# Editing an antibody interface against ribosomal protein L7Ae

The target is ribosomal protein L7Ae/L30e/S12e/Gadd45 from Bacillota.

Target sequence: MSLSKLKKASQTAIGVNESLKAVEEGAAKMVFIAQDADDHIVEPLKQKCNELQLDIKYVTTMKELGQAAGIEVNATSACIID

Starting antibody Fv: VH: QVQLQESGPGLVKPSETLSLTCTVSGFPIDLGIWHWVRQAPGKGLEWLGVIKLRGRISYNTPFTSRLTISVDTSKNQFSLKLSSVTAADTAVYYCARGTNSGFTHWGQGTLVTVSS VL: EIVLTQSPDFQSVTPKEKVTITCRASQSGIISVHWYQQKPDQSPKLLIKHEDELQSGIPSRFSGSGSGTDFTLTINSLEAEDAATYYCQQDFYGPTTFGQGTKLEIK

In silico complex, binder last:
């Protein structure tokens, strides 16, 4: 269900750096992280979401997340933004 | 554990300013998203406004000229001021914590009566 | 502005019955709909987040569904303690709106 919202979203942030920026700005409505992403890469985003007590939607693979985000490559994370 | 508690006068005279404070415990106020909601007796929930990260504020349109929301980080509190009140402003006022998964924490609510 | 219209406004129900409450949005594009329960003289309590995700501690007889403009809260086997007013809500960052409420009473 949550991935269909990402697929239909009008504005998104893709990847850890853009996702982290959206979270820090208070613009992230939904946050997605791929479970097979390198922990080292996604850890800053996880920590910021935990600090702000924002829920994270975990996605099994980076491939699924990339496909839902409408890109031809794997994605470590994505956000639906305001 | 996050807890919210409203405080302020329960009686306000018409034309005066209604002023309430929400005290937050268990979470730093500058890291949260904080709402005011009210409920007139026997009526539904009415969203008033929000203060977000980096101090951004949005008000429900009917209240933009009368409502001020502010935060005091040193006391871990945020506040509501509603000017020029009338009997129509009599309600239970709630503060609430917003998240990307809804309003997860609510204060107990405080009744404010506007009367002479 | 998005208006949320709930149906019914009021329903008198018998314990063990299935209850369905609807919430209809005036326009599409809603990211999430959440549901709250409010018992008399109490603060609202979050029941369902993101249309169909049960909040921690909420009994499994509650469920939610919907997408687009039509959303539903279901109580599969009503208990006496479920007598309350129920509200739907769209968007949580602001501006946000609530439905007008649906009051359930026990026969």
């Amino acid at each position: 269900m949550s991935l269909s919202k990402l697929k239909k979203a009008s504005q998104t942030a893709i990847g850890v750096n853009e996702s982290l920026k959206a979270v820090e700005e208070g613009a992230a409505k939904m946050v997605f992280i791929a479970q097979d992403a390198d922990d080292h890469i996604v850890e800053p985003l996880k920590q910021k979401c935990n600090e702000l007590q924002l829920d994270i939607k975990y996605v099994t693979t980076m491939k699924e997340l990339g496909q839902a985000a409408g890109i031809e490559v794997n994605a470590t994370s994505a956000c639906i933004i305001d | 554990q996050v807890q919210l508690q409203e405080s302020g006068p329960g009686l306000v005279k018409p034309s005066e300013t209604l002023s309430l404070t929400c005290t937050v415990s268990g979470f730093p106020i500058d890291l949260g998203i904080w709402h005011w909601v009210r409920q007139a007796p026997g009526k539904g929930l009415e969203w008033l406004g929000v203060i977000k990260l980096r101090g951004r504020i949005s008000y429900n349109t009917p209240f933009t000229s009368r409502l001020t929301i502010s935060v005091d980080t040193s006391k871990n509190q945020f506040s509501l001021k509603l000017s020029s009140v009338t009997a129509a402003d009599t309600a239970v006022y709630y503060c609430a914590r917003g998240t990307n998964s809804g309003f997860t924490h609510w204060g107990q609510g405080t009744l404010v009566t506007v009367s002479s | 502005e998005i208006v949320l219209t709930q149906s019914p406004d009021f329903q008198s129900v018998t314990p063990k019955e299935k209850v369905t409450i609807t919430c209809r949005a005036s326009q599409s594009g809603i990211i999430s709909v959440h549901w709250y329960q409010q018992k008399p003289d109490q603060s609202p309590k979050l029941l369902i987040k993101h249309e169909d995700e049960l909040q921690s501690g909420i009994p499994s007889r509650f469920s939610g569904s919907g997408s687009g403009t039509d959303f539903t809260l279901t109580i599969n086997s009503l208990e006496a303690e479920d007598a309350a007013t129920y509200y739907c809500q769209q968007d949580f960052y602001g501006p946000t709106t609530f439905g007008q409420g649906t009051k359930l009473e026990i026969k």

All structures and binding effects here are computed estimates that only experiments could confirm.

## CDR-H3 and CDR-L3

The first variant combines H:N100L and L:Y93R (H: and L: mark the antibody's heavy and light chains, each numbered sequentially; target residues have no prefix). Predicted binding is essentially unchanged. H:Asn100 in CDR-H3 lies against Lys29, Leu54 and Asp55 and hydrogen-bonds to the Asp55 backbone. Leucine, with no polar side-chain group, keeps only Lys29 and Leu54. In CDR-L3, arginine loses the faint contact of L:Tyr93 with Asp82. The salt bridge from L:Asp91 to Lys29 also goes, but new packing by L:Ile30 and L:Phe92 may compensate. The starting design remains the baseline.

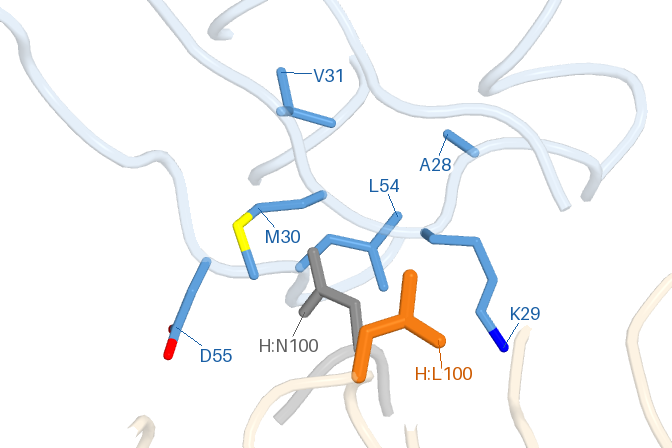
H:N100L near target Lys29, Leu54 and Asp55, with the old side chain gray, the new one orange and target residues blue. In every panel, a dashed line is a polar contact in that particular model; the text counts only contacts that most of the models share.

L:Y93N alone ranks about level with the baseline and is not kept. Tyrosine only grazes Asp82, and asparagine finds no lasting partner, which suggests that the aromatic ring contributes little in this design.

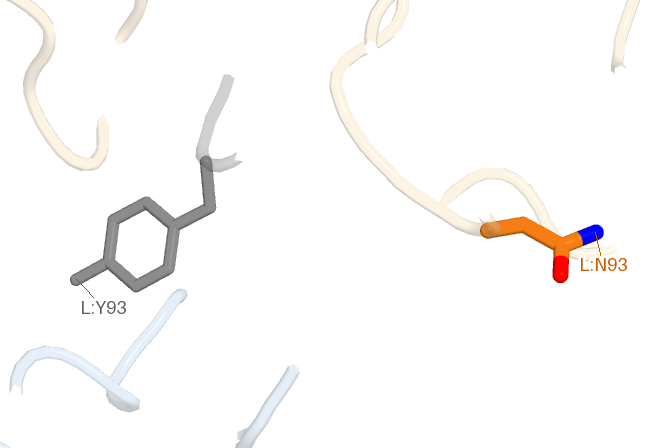
L:Y93N, with the old binder laid onto the new pose and no target residue close enough to draw.

Pairing H:R54T with L:Y93N also leaves predicted binding about the same. H:Arg54 in CDR-H2 only brushes the helical Glu24 and Glu25, and threonine still brushes Glu25. L:Asn93 again has no steady contact. Both positions appear peripheral in this pose, and the baseline stands.

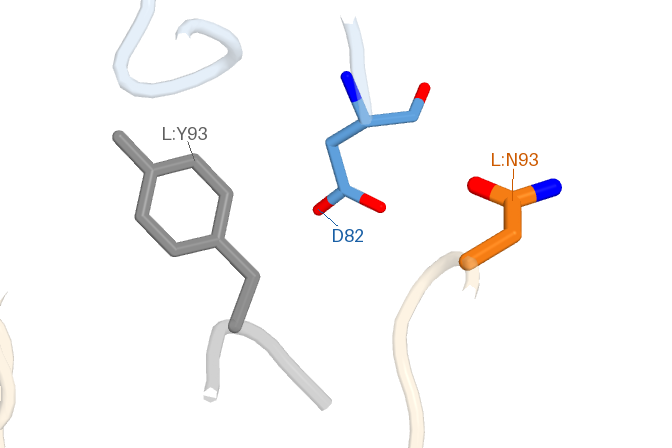
L:Y93N beside target Asp82, with the old binder laid onto the new pose.

## The heavy-chain loops

H:K52Y is predicted to stabilize the complex and joins the baseline. This CDR-H2 position trades a glancing contact between lysine and Asp82 for one between tyrosine and the loop residue Gly26, while L:Ile31 gains packing against Lys29. A flat ring may suit the exposed backbone around a glycine, though such light contacts do not fully explain the gain.

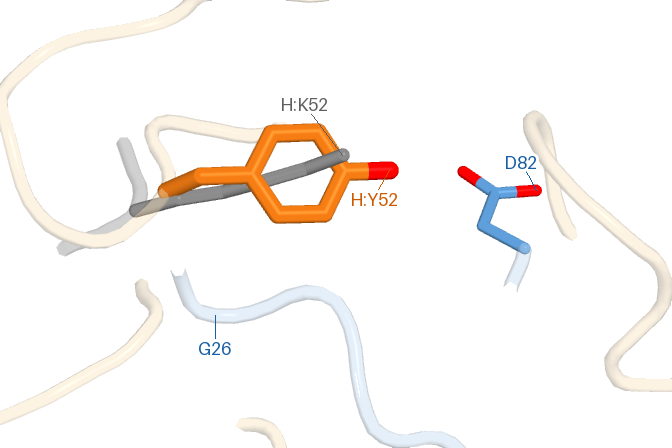
H:K52Y with target Gly26 and Asp82.

With H:L53P and H:N100L together, predicted binding is far weaker, and both edits are dropped. In the baseline, H:Leu53 in CDR-H2 rests against Gly26 and Leu52, and H:Asn100 bonds to the Asp55 backbone. The variant cannot be placed reliably on the target, so its contacts are unknown, and this pair alone cannot show which edit is responsible.

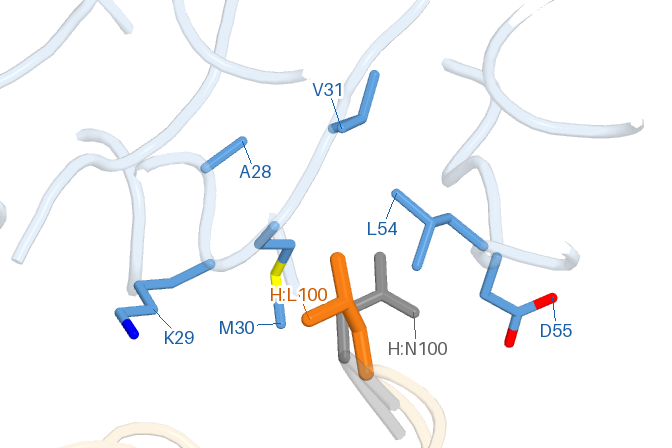
The H:N100L edit of this pair, with target Lys29, Met30, Leu54 and Asp55.

H:N100L by itself ranks far worse, again without a dependable binding geometry. Leucine is therefore enough to disrupt this baseline, plausibly because it cannot replace asparagine's hydrogen bond. Its earlier tolerance, alongside L:Y93R and before H:K52Y, suggests that the cost depends on the surrounding sequence.

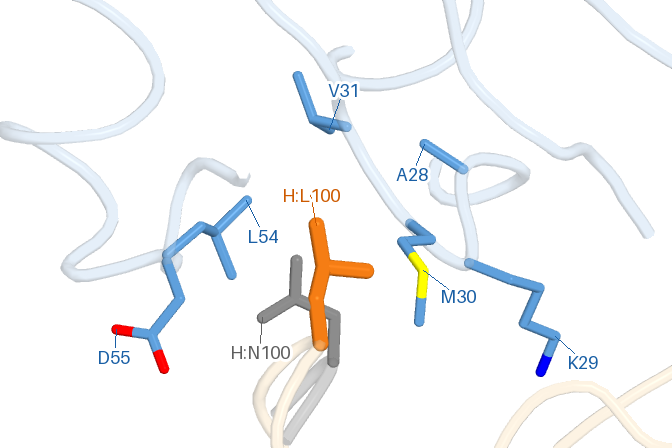
H:N100L among target residues including Lys29, Leu54 and Asp55.

Combining H:T99P with L:Y93V reduces predicted binding. Both sites stay marginal: the CDR-H3 proline skims Gln53 and Leu54 where threonine skimmed Gln53, and valine, like tyrosine in this baseline, just reaches Lys29. However, neighboring H:Asn100 leaves Leu54 and Asp55 and bonds to the Lys29 backbone instead. Proline's constrained backbone may redirect the loop, although the edits are not separated here.

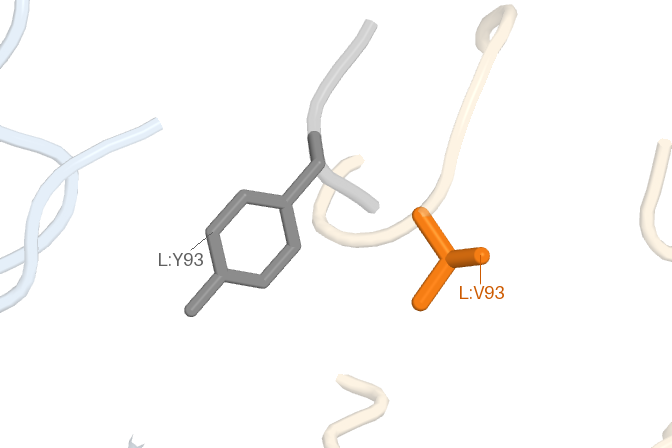
L:Y93V, with the old binder overlaid on the new pose and no target residue within drawing distance.

The pair H:L31R and L:Y93D is predicted to destabilize the complex severely, and no trustworthy pose emerges. H:Leu31 in CDR-H1 normally sits against Glu51 and Leu52 on a target helix, while L:Tyr93 grazes Lys29. Arginine may fit poorly against nonpolar Leu52, and aspartate may be repelled by Asp82, but neither explanation is isolated.

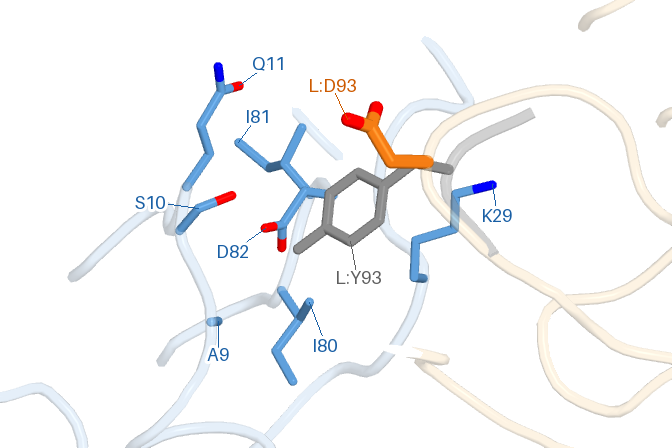
L:Y93D with target residues including Lys29, Ile80 and Asp82.

Predicted binding is weaker with H:T99A alone. Threonine's faint contact with Gln53 gives way to an equally faint one with Leu54. Elsewhere, H:Asn100 loses its packing against Asp55, H:Leu31 leaves Glu51, and L:Glu53 approaches the like-charged Asp55. Since both the alanine and proline variants disturb H:Asn100, threonine may help by shaping CDR-H3. The baseline still carries only H:K52Y.

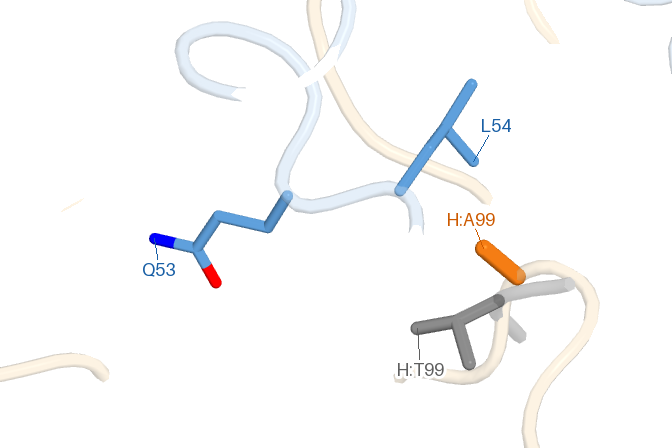
H:T99A next to target Gln53 and Leu54.

## The light chain around Lys5 and Lys29

L:D91T ranks worse than the baseline. L:Asp91 in CDR-L3 forms a salt bridge with Lys29 on a target strand, whereas neutral threonine makes no persistent contact. The pose shifts, breaking the hydrogen bonds from H:Arg97 to Gln53 and from H:Asn100 to Asp55, and bringing L:Lys49 near the similarly positive Lys57. The charge pair probably helps align the antibody in this design.

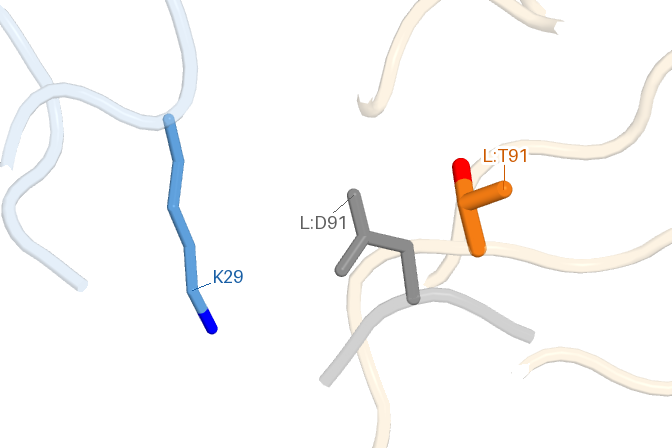
L:D91T facing target Lys29.

When L:I31E accompanies L:Y93L, predicted binding is reduced. L:Ile31 in CDR-L1 packs against Lys29 and Met30. Glutamate keeps the backbone hydrogen bond to Lys5 and leans on that residue, but abandons the strand, and L:Ser32 loses its own bond to Lys5. L:Leu93 has no stable partner. A carboxylate probably suits the nonpolar surface around Met30 poorly, though L:Y93L may share the cost.

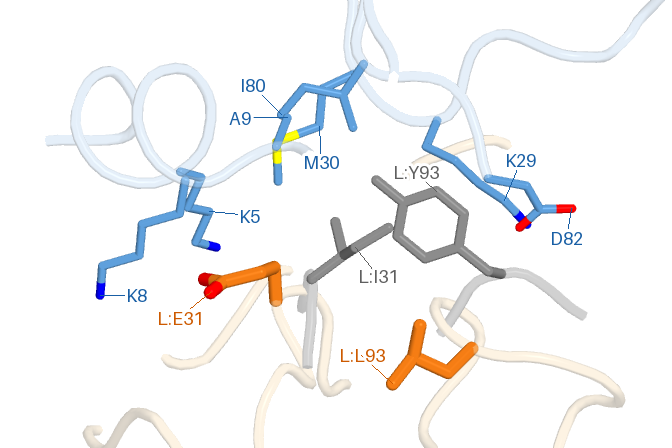
L:I31E and L:Y93L with target residues including Lys5, Lys29, Met30 and Ile80.

H:R54S plus L:Y93N is predicted to destabilize the complex. Serine grazes Glu25 where arginine grazed Glu24, and L:Asn93 now lies against Asp82 and hydrogen-bonds to its backbone. These contacts do not explain the decline, although removing a positive charge near the glutamates might matter. A new hydrogen bond need not mean a better design, and the baseline is retained.

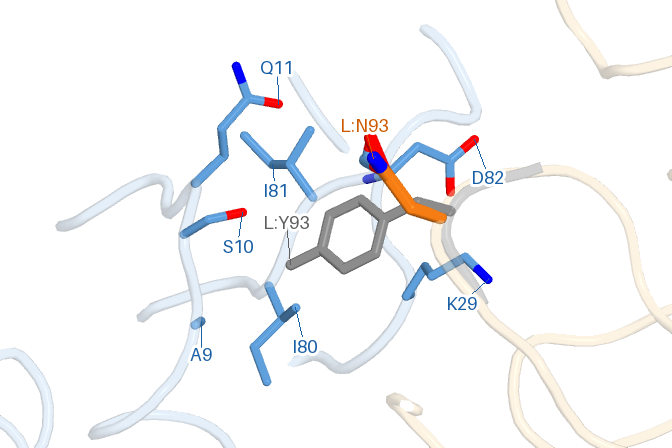
L:Y93N with nearby target residues including Lys29, Ile80 and Asp82.

## The target loops at Gln53 and Gly26, and the strand at Met30

H:R97N sharply reduces predicted binding and is set aside. From CDR-H3, H:Arg97 hydrogen-bonds to Gln53 and the Leu52 backbone. With asparagine, the antibody has no reliable placement. Asparagine can donate hydrogen bonds too, so arginine's reach or charge is probably what this site needs.

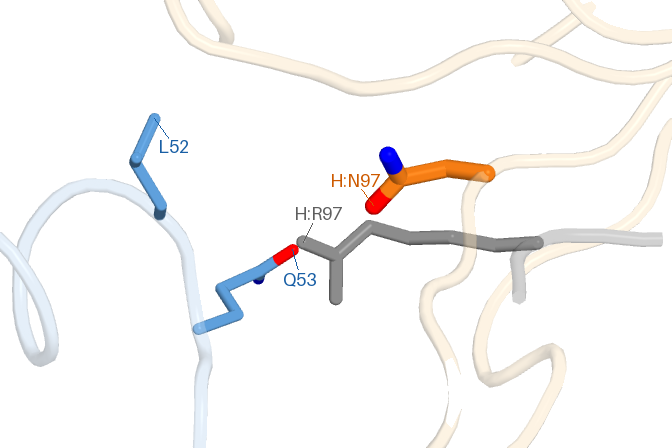
H:R97N with target Leu52 and Gln53.

With H:L53P and L:I31L together, predicted binding is far stronger, and both edits enter the baseline. L:Leu31 preserves isoleucine's backbone bond to Lys5 and its packing against Lys29 and Met30, and also packs against Lys5 and Ile80. H:Pro53 keeps Gly26 and exchanges Leu52 for Glu25. Nearby, H:Ile33 meets Gly26 and H:Arg54 forms a salt bridge with Glu25.

These gains apparently outweigh H:Leu31 leaving Glu51 and L:Glu53 nearing Asp55. Leucine's different branching may fit the strand surface better, and proline may settle CDR-H2 against the helix end, but neither edit can be credited separately.

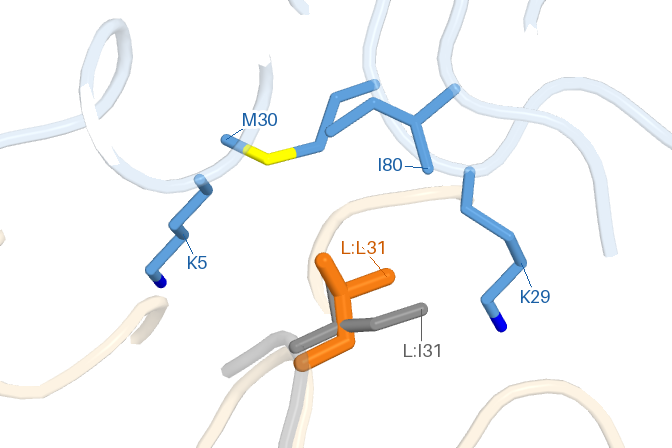
L:I31L with target Lys5, Lys29, Met30 and Ile80.

Adding H:D30S and H:N100L gives a variant that ranks far worse, so neither is kept. The CDR-H1 site has no regular contact as either aspartate or serine. H:Leu100 keeps Lys29 and Leu54 and adds Met30, but forfeits the bond to the Asp55 backbone. H:Pro53 and H:Ile33 also lose their packing around Gly26. Given its earlier effect alone, H:N100L is the likelier cause.

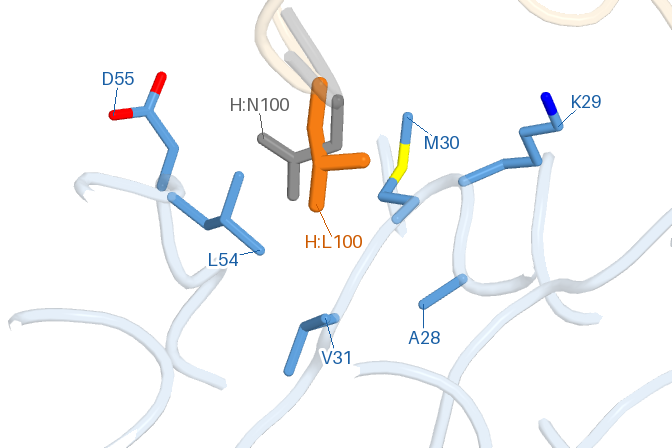
H:N100L with target Ala28, Lys29, Met30, Val31, Leu54 and Asp55.

## The whole interface

The best design carries H:K52Y, H:L53P and L:I31L. It ranks far better than the start, and its interface is predicted with confidence.

Its sequence: VH: QVQLQESGPGLVKPSETLSLTCTVSGFPIDLGIWHWVRQAPGKGLEWLGVIYPRGRISYNTPFTSRLTISVDTSKNQFSLKLSSVTAADTAVYYCARGTNSGFTHWGQGTLVTVSS VL: EIVLTQSPDFQSVTPKEKVTITCRASQSGILSVHWYQQKPDQSPKLLIKHEDELQSGIPSRFSGSGSGTDFTLTINSLEAEDAATYYCQQDFYGPTTFGQGTKLEIK

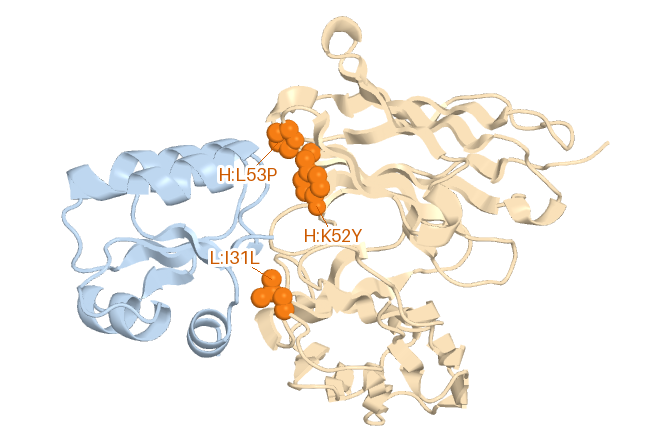
The final complex, with the target pale blue, the binder pale orange and the side chains that differ from the start as orange spheres.

Along the target's Leu52 to Asp55 stretch, the predictions favor polar side chains that reach the backbone: a long arginine at H:97 and an asparagine at H:100. H:Ser101 also bonds to Asp55, H:Thr99 appears to support the loop, and nonpolar H:Phe27 and H:Leu31 cover Leu52.

Around Met30 and Ile80, they favor a hydrophobic residue at L:31. Near Glu25 and Gly26, they favor tyrosine at H:52, which also bonds to Asp82 in the final model, and arginine at H:54. Proline at H:53 and leucine at L:31 are supported as a pair. The target's lysines take acidic partners: L:Glu51 for Lys5, L:Asp91 for Lys29 and L:Glu53 for Lys57. Framework L:Lys49 in turn pairs with Asp55.

The predictions argue against shortening H:Arg97, neutralizing L:Asp91, replacing H:Thr99 or trading the hydrogen bond of H:Asn100 for leucine packing. Charged residues at H:31 and L:31 also look unfavorable, though that evidence comes from paired edits. No variant with an edit at L:93 improves predicted binding, so the predictions give no reason to replace its tyrosine.